# Designing a minibinder for a methyltransferase

The target is a methyltransferase type 11 domain-containing protein from Actinomycetes, possibly a single domain of it.

Target sequence: MATLDDLGVPDRSVSGILAWYSIIHTAPEDVPGILGEFARCLPDGGSLLLGIFEGARVEPFPHAVTTAYFWSVEEISQRLADAGFRVEATESRVDPGNRPHAALRARRVHLDK

Starting binder: SNYLYEYSPFLPKKVQKNIKKIAEHIQEDLEKGGYVVPILLLKDGTIRKILFIYDKNGNIYKRKIYDWDEDKQIFKLIKTQ

In silico complex, binder last:
Amino acid sequence: MATLDDLGVPDRSVSGILAWYSIIHTAPEDVPGILGEFARCLPDGGSLLLGIFEGARVEPFPHAVTTAYFWSVEEISQRLADAGFRVEATESRVDPGNRPHAALRARRVHLDK
Amino acid sequence: SNYLYEYSPFLPKKVQKNIKKIAEHIQEDLEKGGYVVPILLLKDGTIRKILFIYDKNGNIYKRKIYDWDEDKQIFKLIKTQ
Repeated sequence: MATLDDLGVPDRSVSGILAWYSIIHTAPEDVPGILGEFARCLPDGGSLLLGIFEGARVEPFPHAVTTAYFWSVEEISQRLADAGFRVEATESRVDPGNRPHAALRARRVHLDK
Repeated sequence: SNYLYEYSPFLPKKVQKNIKKIAEHIQEDLEKGGYVVPILLLKDGTIRKILFIYDKNGNIYKRKIYDWDEDKQIFKLIKTQ
């Protein structure tokens, strides 16, 4: 299946990734693989800005073409940490008429160093 | 509305320079529905957008790769896979 787990670029060839609502249709069990692909593409210090729909927990809902998922900042931050990112900033936002949103800025790090 | 430009200070300078137009393109993609769009900043300075195309069953079956054209201020299609 063609997914976000193969971005078609060499290792460490990408300085930064902007994933603005890019994982909302990814089943939660597949998210570690997607974040692993992001991590592969970035060198140490490479940046990731991730935009998601924010909820109290990981939860499905119907959206656009197929199922989307809410994430809590805590849950997605844990997945980012597991994939070799350090979350440096988060911001939560609710605009009138829109679903709650969170933005997370993370840096690629190798935890055993 | 797409508030991505409010996070401009977190983005590389090349993206910041073009953030208003890039944000407009991202917003257009989001409004069409069914597209998932990561933006990659390659080491050579290329700004790459990848659009994933969903079929009627919710599976991604195709992707389109675009690179930012600074002179024309648009994403230009490079490859369909």

Every structure and outcome here is a computed prediction, and none is a laboratory measurement.

## Step 1: L42F

Does L42F, in the binder's first strand, strengthen its hold on the target?

Yes, predicted binding improves, and this design becomes the reference. Leu42 only grazes target Ser13, Val14 and Ser15, whereas Phe42 rests against Val9 and Val14. The larger ring probably fills this hydrophobic patch better, outweighing the loss of binder Lys43's contact and backbone hydrogen bond with target Ser13.

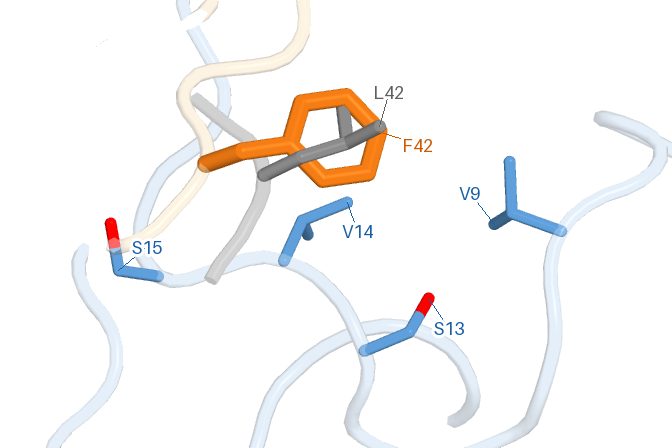
L42F near target Val9, Ser13, Val14 and Ser15, with the old side chain gray, the new one orange and target residues blue. These views use one predicted model apiece and draw its polar contacts as dashes; the description keeps to bonds found in a majority of the models.

## Step 2: L41Q

If L41Q were made next door, would you expect a stronger or weaker binder?

Weaker, by prediction. Gln41 keeps the backbone hydrogen bonds to target Ser15 and Gly16 and adds a side-chain bond to Ser15, but loses leucine's packing against Gly16. The new polar bond apparently cannot replace that nonpolar cover.

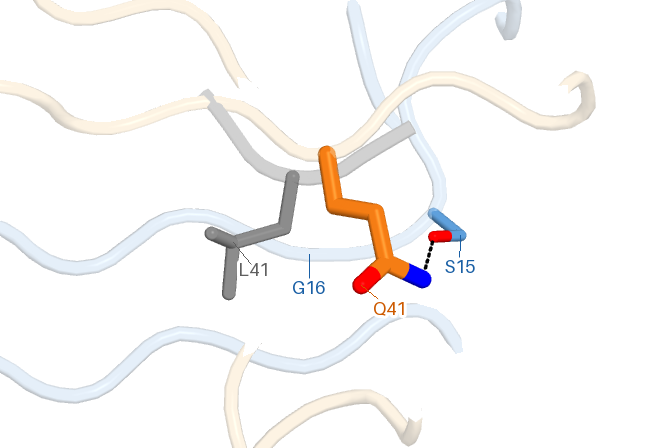
L41Q beside target Ser15 and Gly16.

## Step 3: L30I

Is L30I, in the binder's second helix, predicted to strengthen or weaken binding?

It is predicted to weaken it. Leu30 lies against target Tyr21, which Ile30 scarcely reaches. Binder Pro38 and Phe52 also lose contact with target Ser22 and Leu7, respectively. Isoleucine branches closer to the backbone, which may spoil the fit.

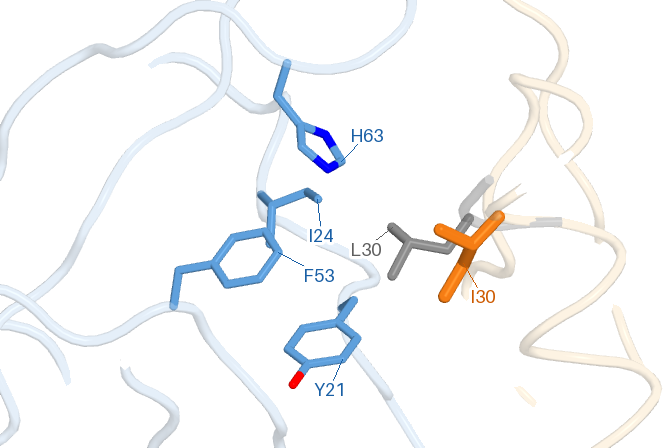
L30I among target Tyr21, Ile24, Phe53 and His63.

## Step 4: L30W

For L30W, in which direction does binding move?

Downward: modelled binding deteriorates. Trp30 keeps the contact with target Tyr21, yet the same Pro38 and Phe52 contacts disappear. Together, the two variants suggest that leucine's shape matters beyond simply reaching Tyr21.

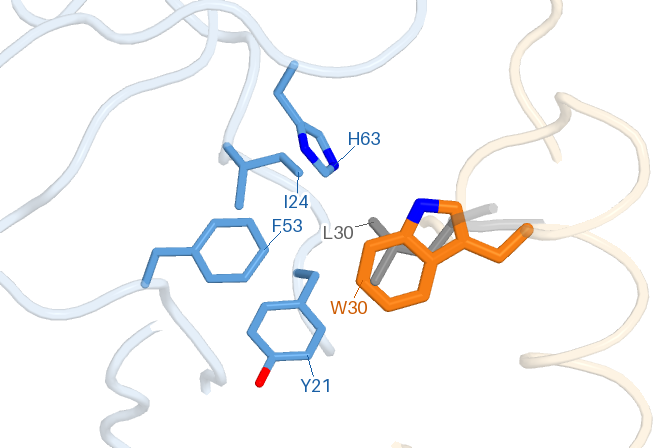
L30W among target Tyr21, Ile24, Phe53 and His63.

## Step 5: L40E

Can you tell whether L40E, in the first strand, damages the interface?

Predicted binding likely holds, and the reference is unchanged. Leu40 nestles against target Val14 and Ile17, while Glu40 merely brushes Gly16. Trading hydrophobic contact for a charge would usually be costly, and the contacts do not explain this tolerance.

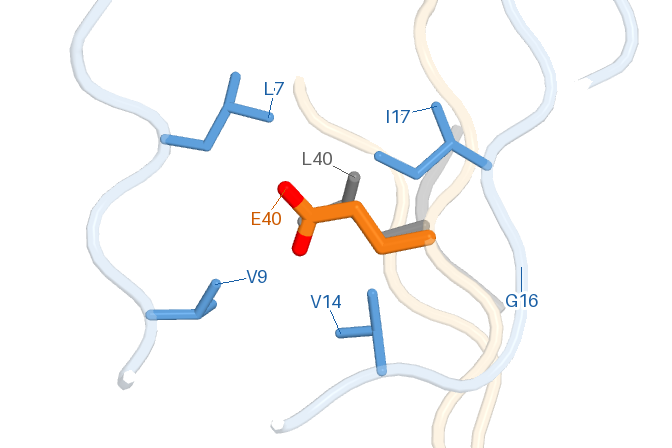
L40E near target Val14, Gly16 and Ile17.

## Step 6: E6D

How would E6D, in the binder's first helix, change the interaction?

The prediction shows little change, so Glu6 stays. Glutamate forms a salt bridge with target Arg93, which the shorter aspartate hardly reaches. The bridge seems to contribute little, as is common for ion pairs exposed to water.

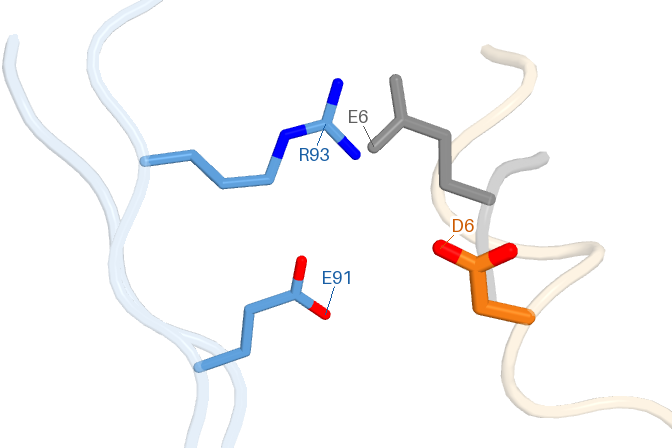
E6D near target Glu91 and Arg93.

## Step 7: F42H

Does F42H strengthen the binder's hold on the target?

No, predicted binding becomes much weaker. His42 only skims target Val9 and Val14, where Phe42 sits snugly, although binder Lys43 regains contact with target Ser13. A smaller, more polar ring is probably a poor partner for these valines.

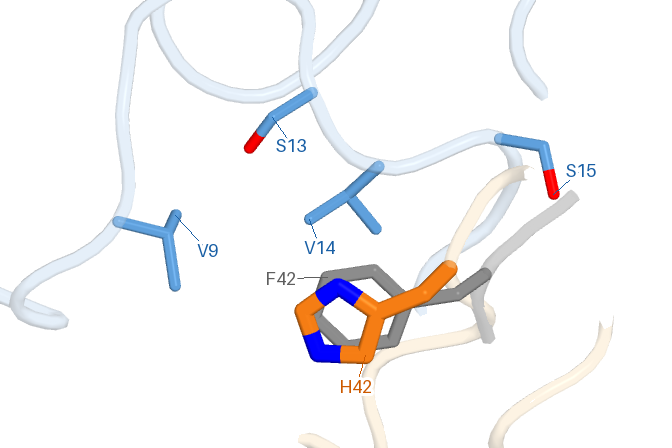
F42H near target Val9, Ser13, Val14 and Ser15.

## Step 8: L40Y

With L40Y, would you expect a stronger or weaker binder?

Neither: it is computed to be comparable to the reference, which keeps Leu40. Tyr40 retains contact with target Ile17 and exchanges Val14 for Val9. With glutamate also tolerated, this position appears fairly indifferent to its side chain.

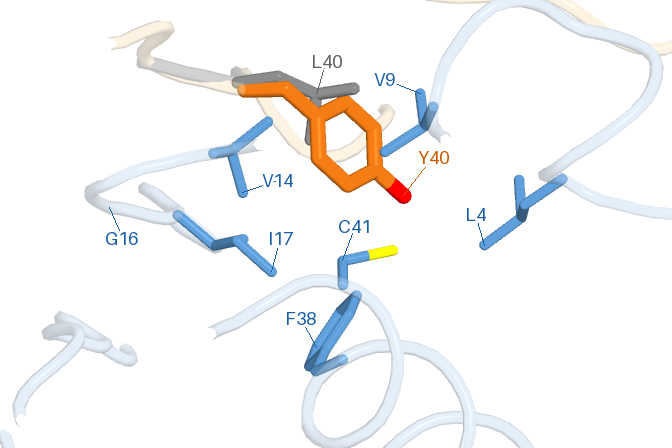
L40Y among target Val9, Val14, Ile17 and Phe38.

## Step 9: V36G

Is V36G, in the loop before the first strand, predicted to strengthen or weaken binding?

Neither; predicted binding stays about the same, and Val36 remains. Valine lightly touches target Tyr21 and Ser22, while Gly36 hydrogen-bonds to both through its backbone. Binder Tyr35 also gains contact with Ser22. Glycine's added flexibility may offset these gains.

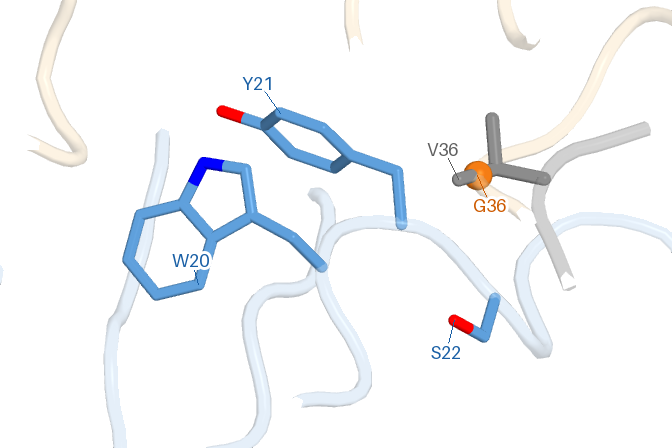
V36G beside target Trp20, Tyr21 and Ser22.

## Step 10: I39W

Which way does I39W, in the first strand, move binding?

Downward, in the prediction. Both side chains contact target Leu18, and the backbone pairing with it survives. Nearby, binder Pro38 loses contact with target Ser22 while binder Val37 gains a backbone hydrogen bond to it. Tryptophan's bulk may disturb the local fit, though the contacts give no clear cause.

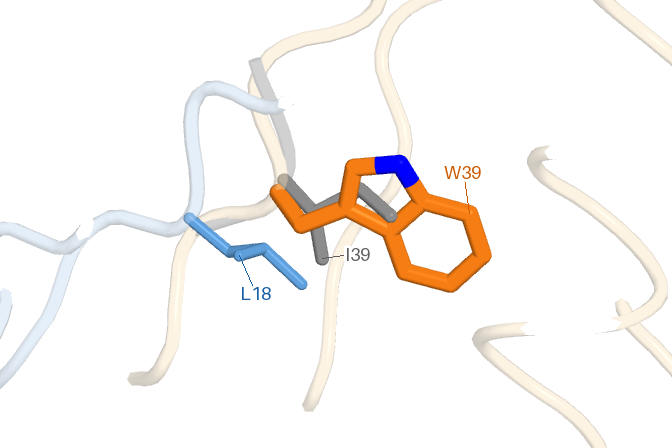
I39W beside target Leu18.

## Step 11: S1L

Can you tell whether S1L, at the binder's N-terminus, damages the interface?

Yes, predicted binding likely suffers. Ser1 has no consistent partner on the target, whereas Leu1 leans on Tyr21. The contacts leave the decline unexplained, but they show that an added hydrophobic contact need not help.

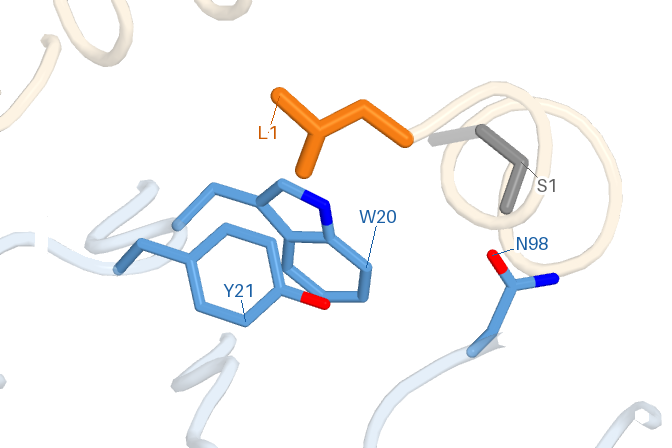
S1L near target Trp20, Tyr21 and Asn98.

## Step 12: I26F

How would I26F, in the second helix, change the interaction?

It is expected to weaken it greatly. Ile26 and Phe26 both meet target Trp20, and binder Val37 gains a backbone hydrogen bond to target Ser22. No lost contact accounts for the drop; the rigid ring may be too large for the space beside Trp20.

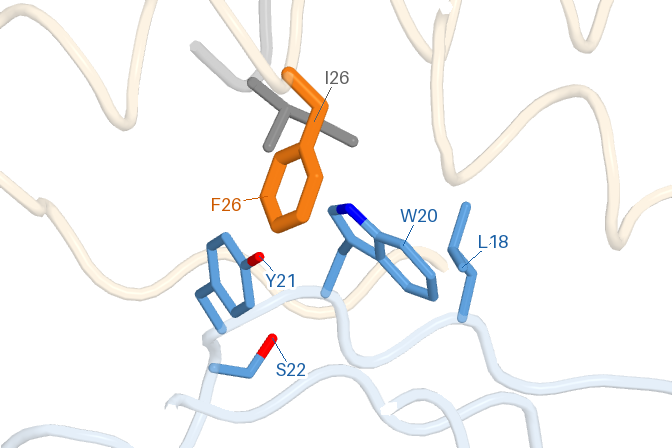
I26F near target Leu18, Trp20, Tyr21 and Ser22.

## Step 13: F52R

Does F52R, in the binder's second strand, strengthen its hold on the target?

Yes, predicted binding strengthens, and this design, carrying L42F and F52R, becomes the reference. Phe52 contacts target Leu4 and Leu7, whereas Arg52 lies against Asp6. Binder Ile60 also reaches Asp6, and binder Arg63 gains contact with target Gly8 and a hydrogen bond to the backbone of Asp5. A positive charge plausibly suits this acidic loop, although no salt bridge is seen.

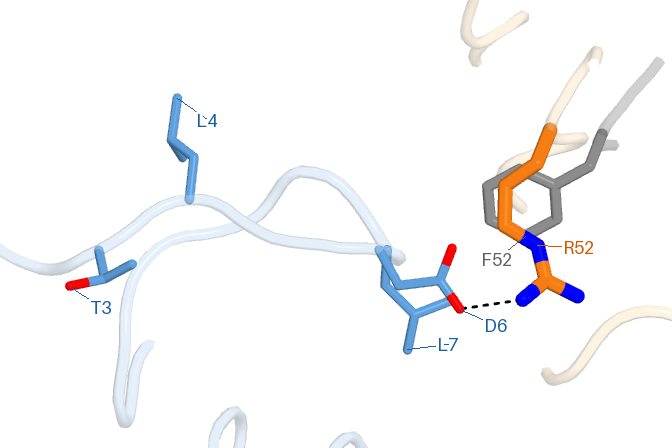
F52R near target Thr3, Leu4, Asp6 and Leu7.

## Step 14: L11E

If L11E were made in the loop after the first helix, would the binder be stronger or weaker?

Weaker, according to the prediction. Leu11 sits against target Leu49, while Glu11 only grazes Ser15. The binder shifts: its Pro9 and Phe10 find new contacts, but its Tyr3 loses hydrogen bonds to target Asp95 and Asn98. Leu11 probably helps hold the helix in place through nonpolar contact.

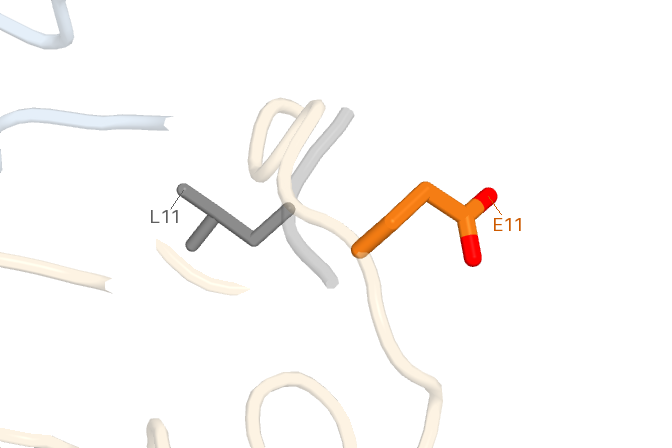
L11E, with the old binder laid onto the new pose and no target residue close enough to draw.

## Step 15: Y3P

Is Y3P, just before the first helix, predicted to strengthen or weaken binding?

It is predicted to weaken it sharply. Tyr3 lies against target Arg93, Asp95 and His101 and hydrogen-bonds to Asn98 and the Asp95 backbone. Pro3 contacts only Trp20 and His101. Proline lacks tyrosine's reach and hydroxyl group, which probably explains the loss.

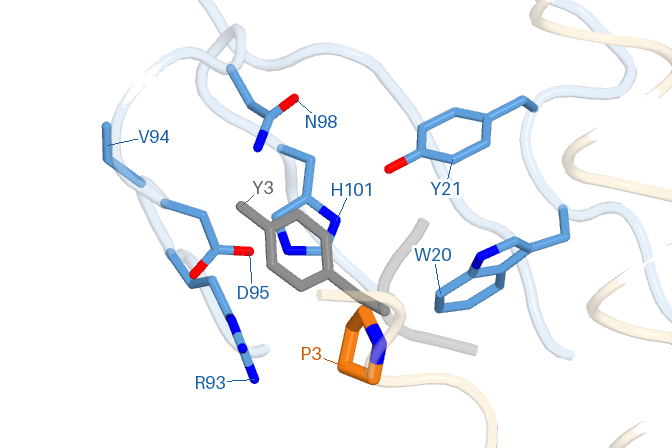
Y3P among target Trp20, Arg93, Asp95, Asn98 and His101.

## Step 16: L41S

For L41S, in which direction does binding move?

Steeply downward, as modelled. Ser41 keeps the backbone bonds to target Ser15 and Gly16 and still contacts Gly16, but the binder changes position. Despite some new contacts, its Tyr3 loses hydrogen bonds to target Asp95 and Asn98, and its Ile26 leaves target Trp20. As with glutamine, backbone pairing seems insufficient without leucine's nonpolar bulk.

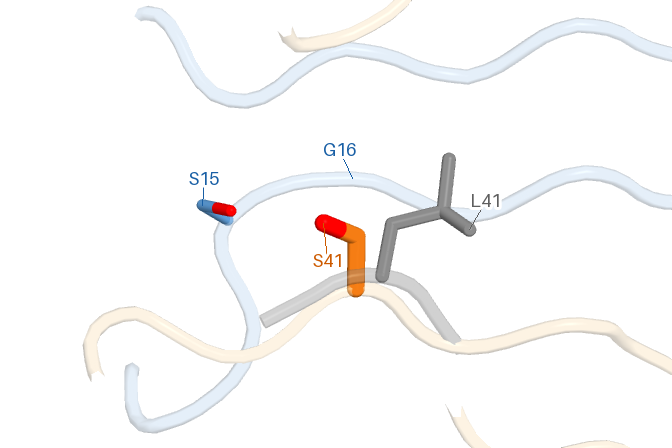
L41S beside target Ser15 and Gly16.

## Step 17: V37I

Can you tell whether V37I, in the loop before the first strand, damages the interface?

Yes, binding is expected to suffer. Both side chains make only glancing contact with target Ser22, but binder Arg63 loses its hydrogen bonds to the backbone of target Asp5 and Asp6. The extra carbon may act indirectly, by nudging that loop.

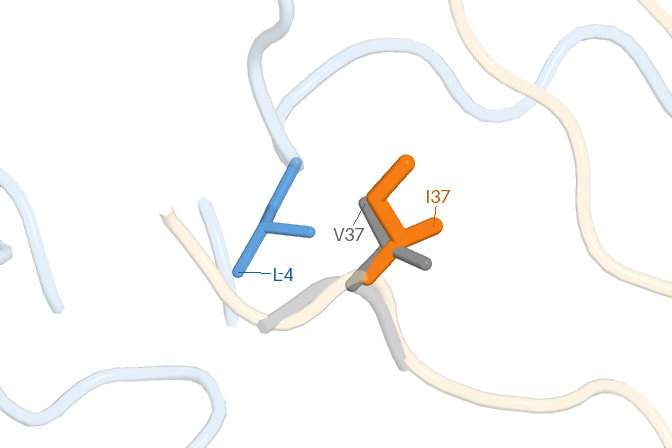
V37I near target Leu4.

## Step 18: Y7D

How would Y7D, in the first helix, change the interaction?

It would weaken predicted binding severely. Tyr7 fits among target Trp20, Leu49, Glu91 and Ala103 and hydrogen-bonds to Glu91, whereas Asp7 makes no lasting contact. The binder moves, gaining contacts around its residues 37 to 39 but losing Tyr3's bonds to target Asp95 and Asn98. Aspartate is probably too short for this largely hydrophobic site and may be repelled by Glu91.

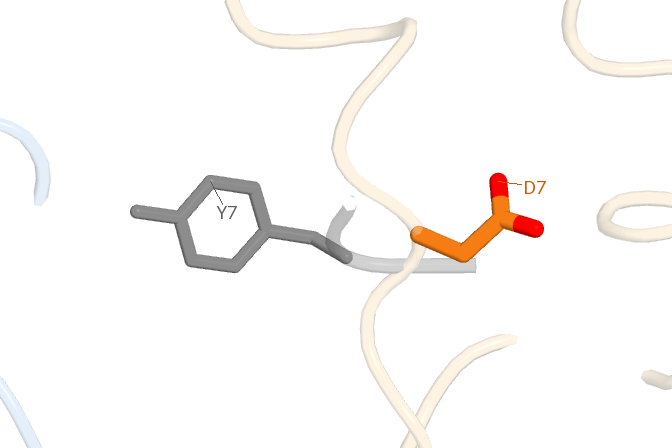
Y7D, with the old binder laid onto the new pose and no target residue close enough to draw.

## The final design

The best design is the one from step 13, carrying L42F and F52R. It is predicted to bind far better than the starting design, with a confidently modelled interface.

Final binder: SNYLYEYSPFLPKKVQKNIKKIAEHIQEDLEKGGYVVPILLFKDGTIRKILRIYDKNGNIYKRKIYDWDEDKQIFKLIKTQ

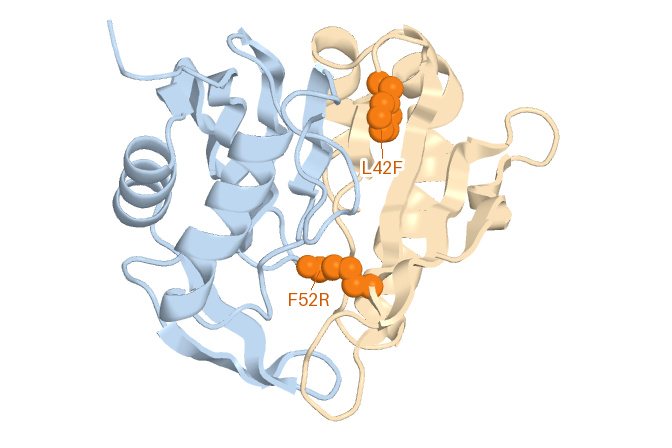
The final complex, with the target pale blue, the binder pale orange and the side chains that differ from the start as orange spheres.

## What this target wants from a binder

The predictions favor a binder strand that pairs with target Ser15, Gly16 and Leu18, carrying isoleucine at 39, leucine at 41 and a large nonpolar ring at 42 beside target Val14.

They also favor tyrosines at binder positions 3 and 7, which combine packing with hydrogen bonds, the first around target Asp95 and Asn98 and the second between Trp20 and Glu91. Aliphatic side chains suit the supporting sites: binder Leu11, Ile26 and Leu30 meet target Leu49, Trp20 and Tyr21, respectively. Arginine is preferred to phenylalanine at binder position 52, facing target Asp6.

Binder positions 6, 36 and 40 tolerate the mutations tried. The predictions argue against polar replacements at 11, 41 and 42, removal of the Tyr3 or Tyr7 ring, and bulky aromatics at 26, 30 and 39. Even modest changes, such as isoleucine at 30 or 37 or leucine at 1, reduce predicted binding.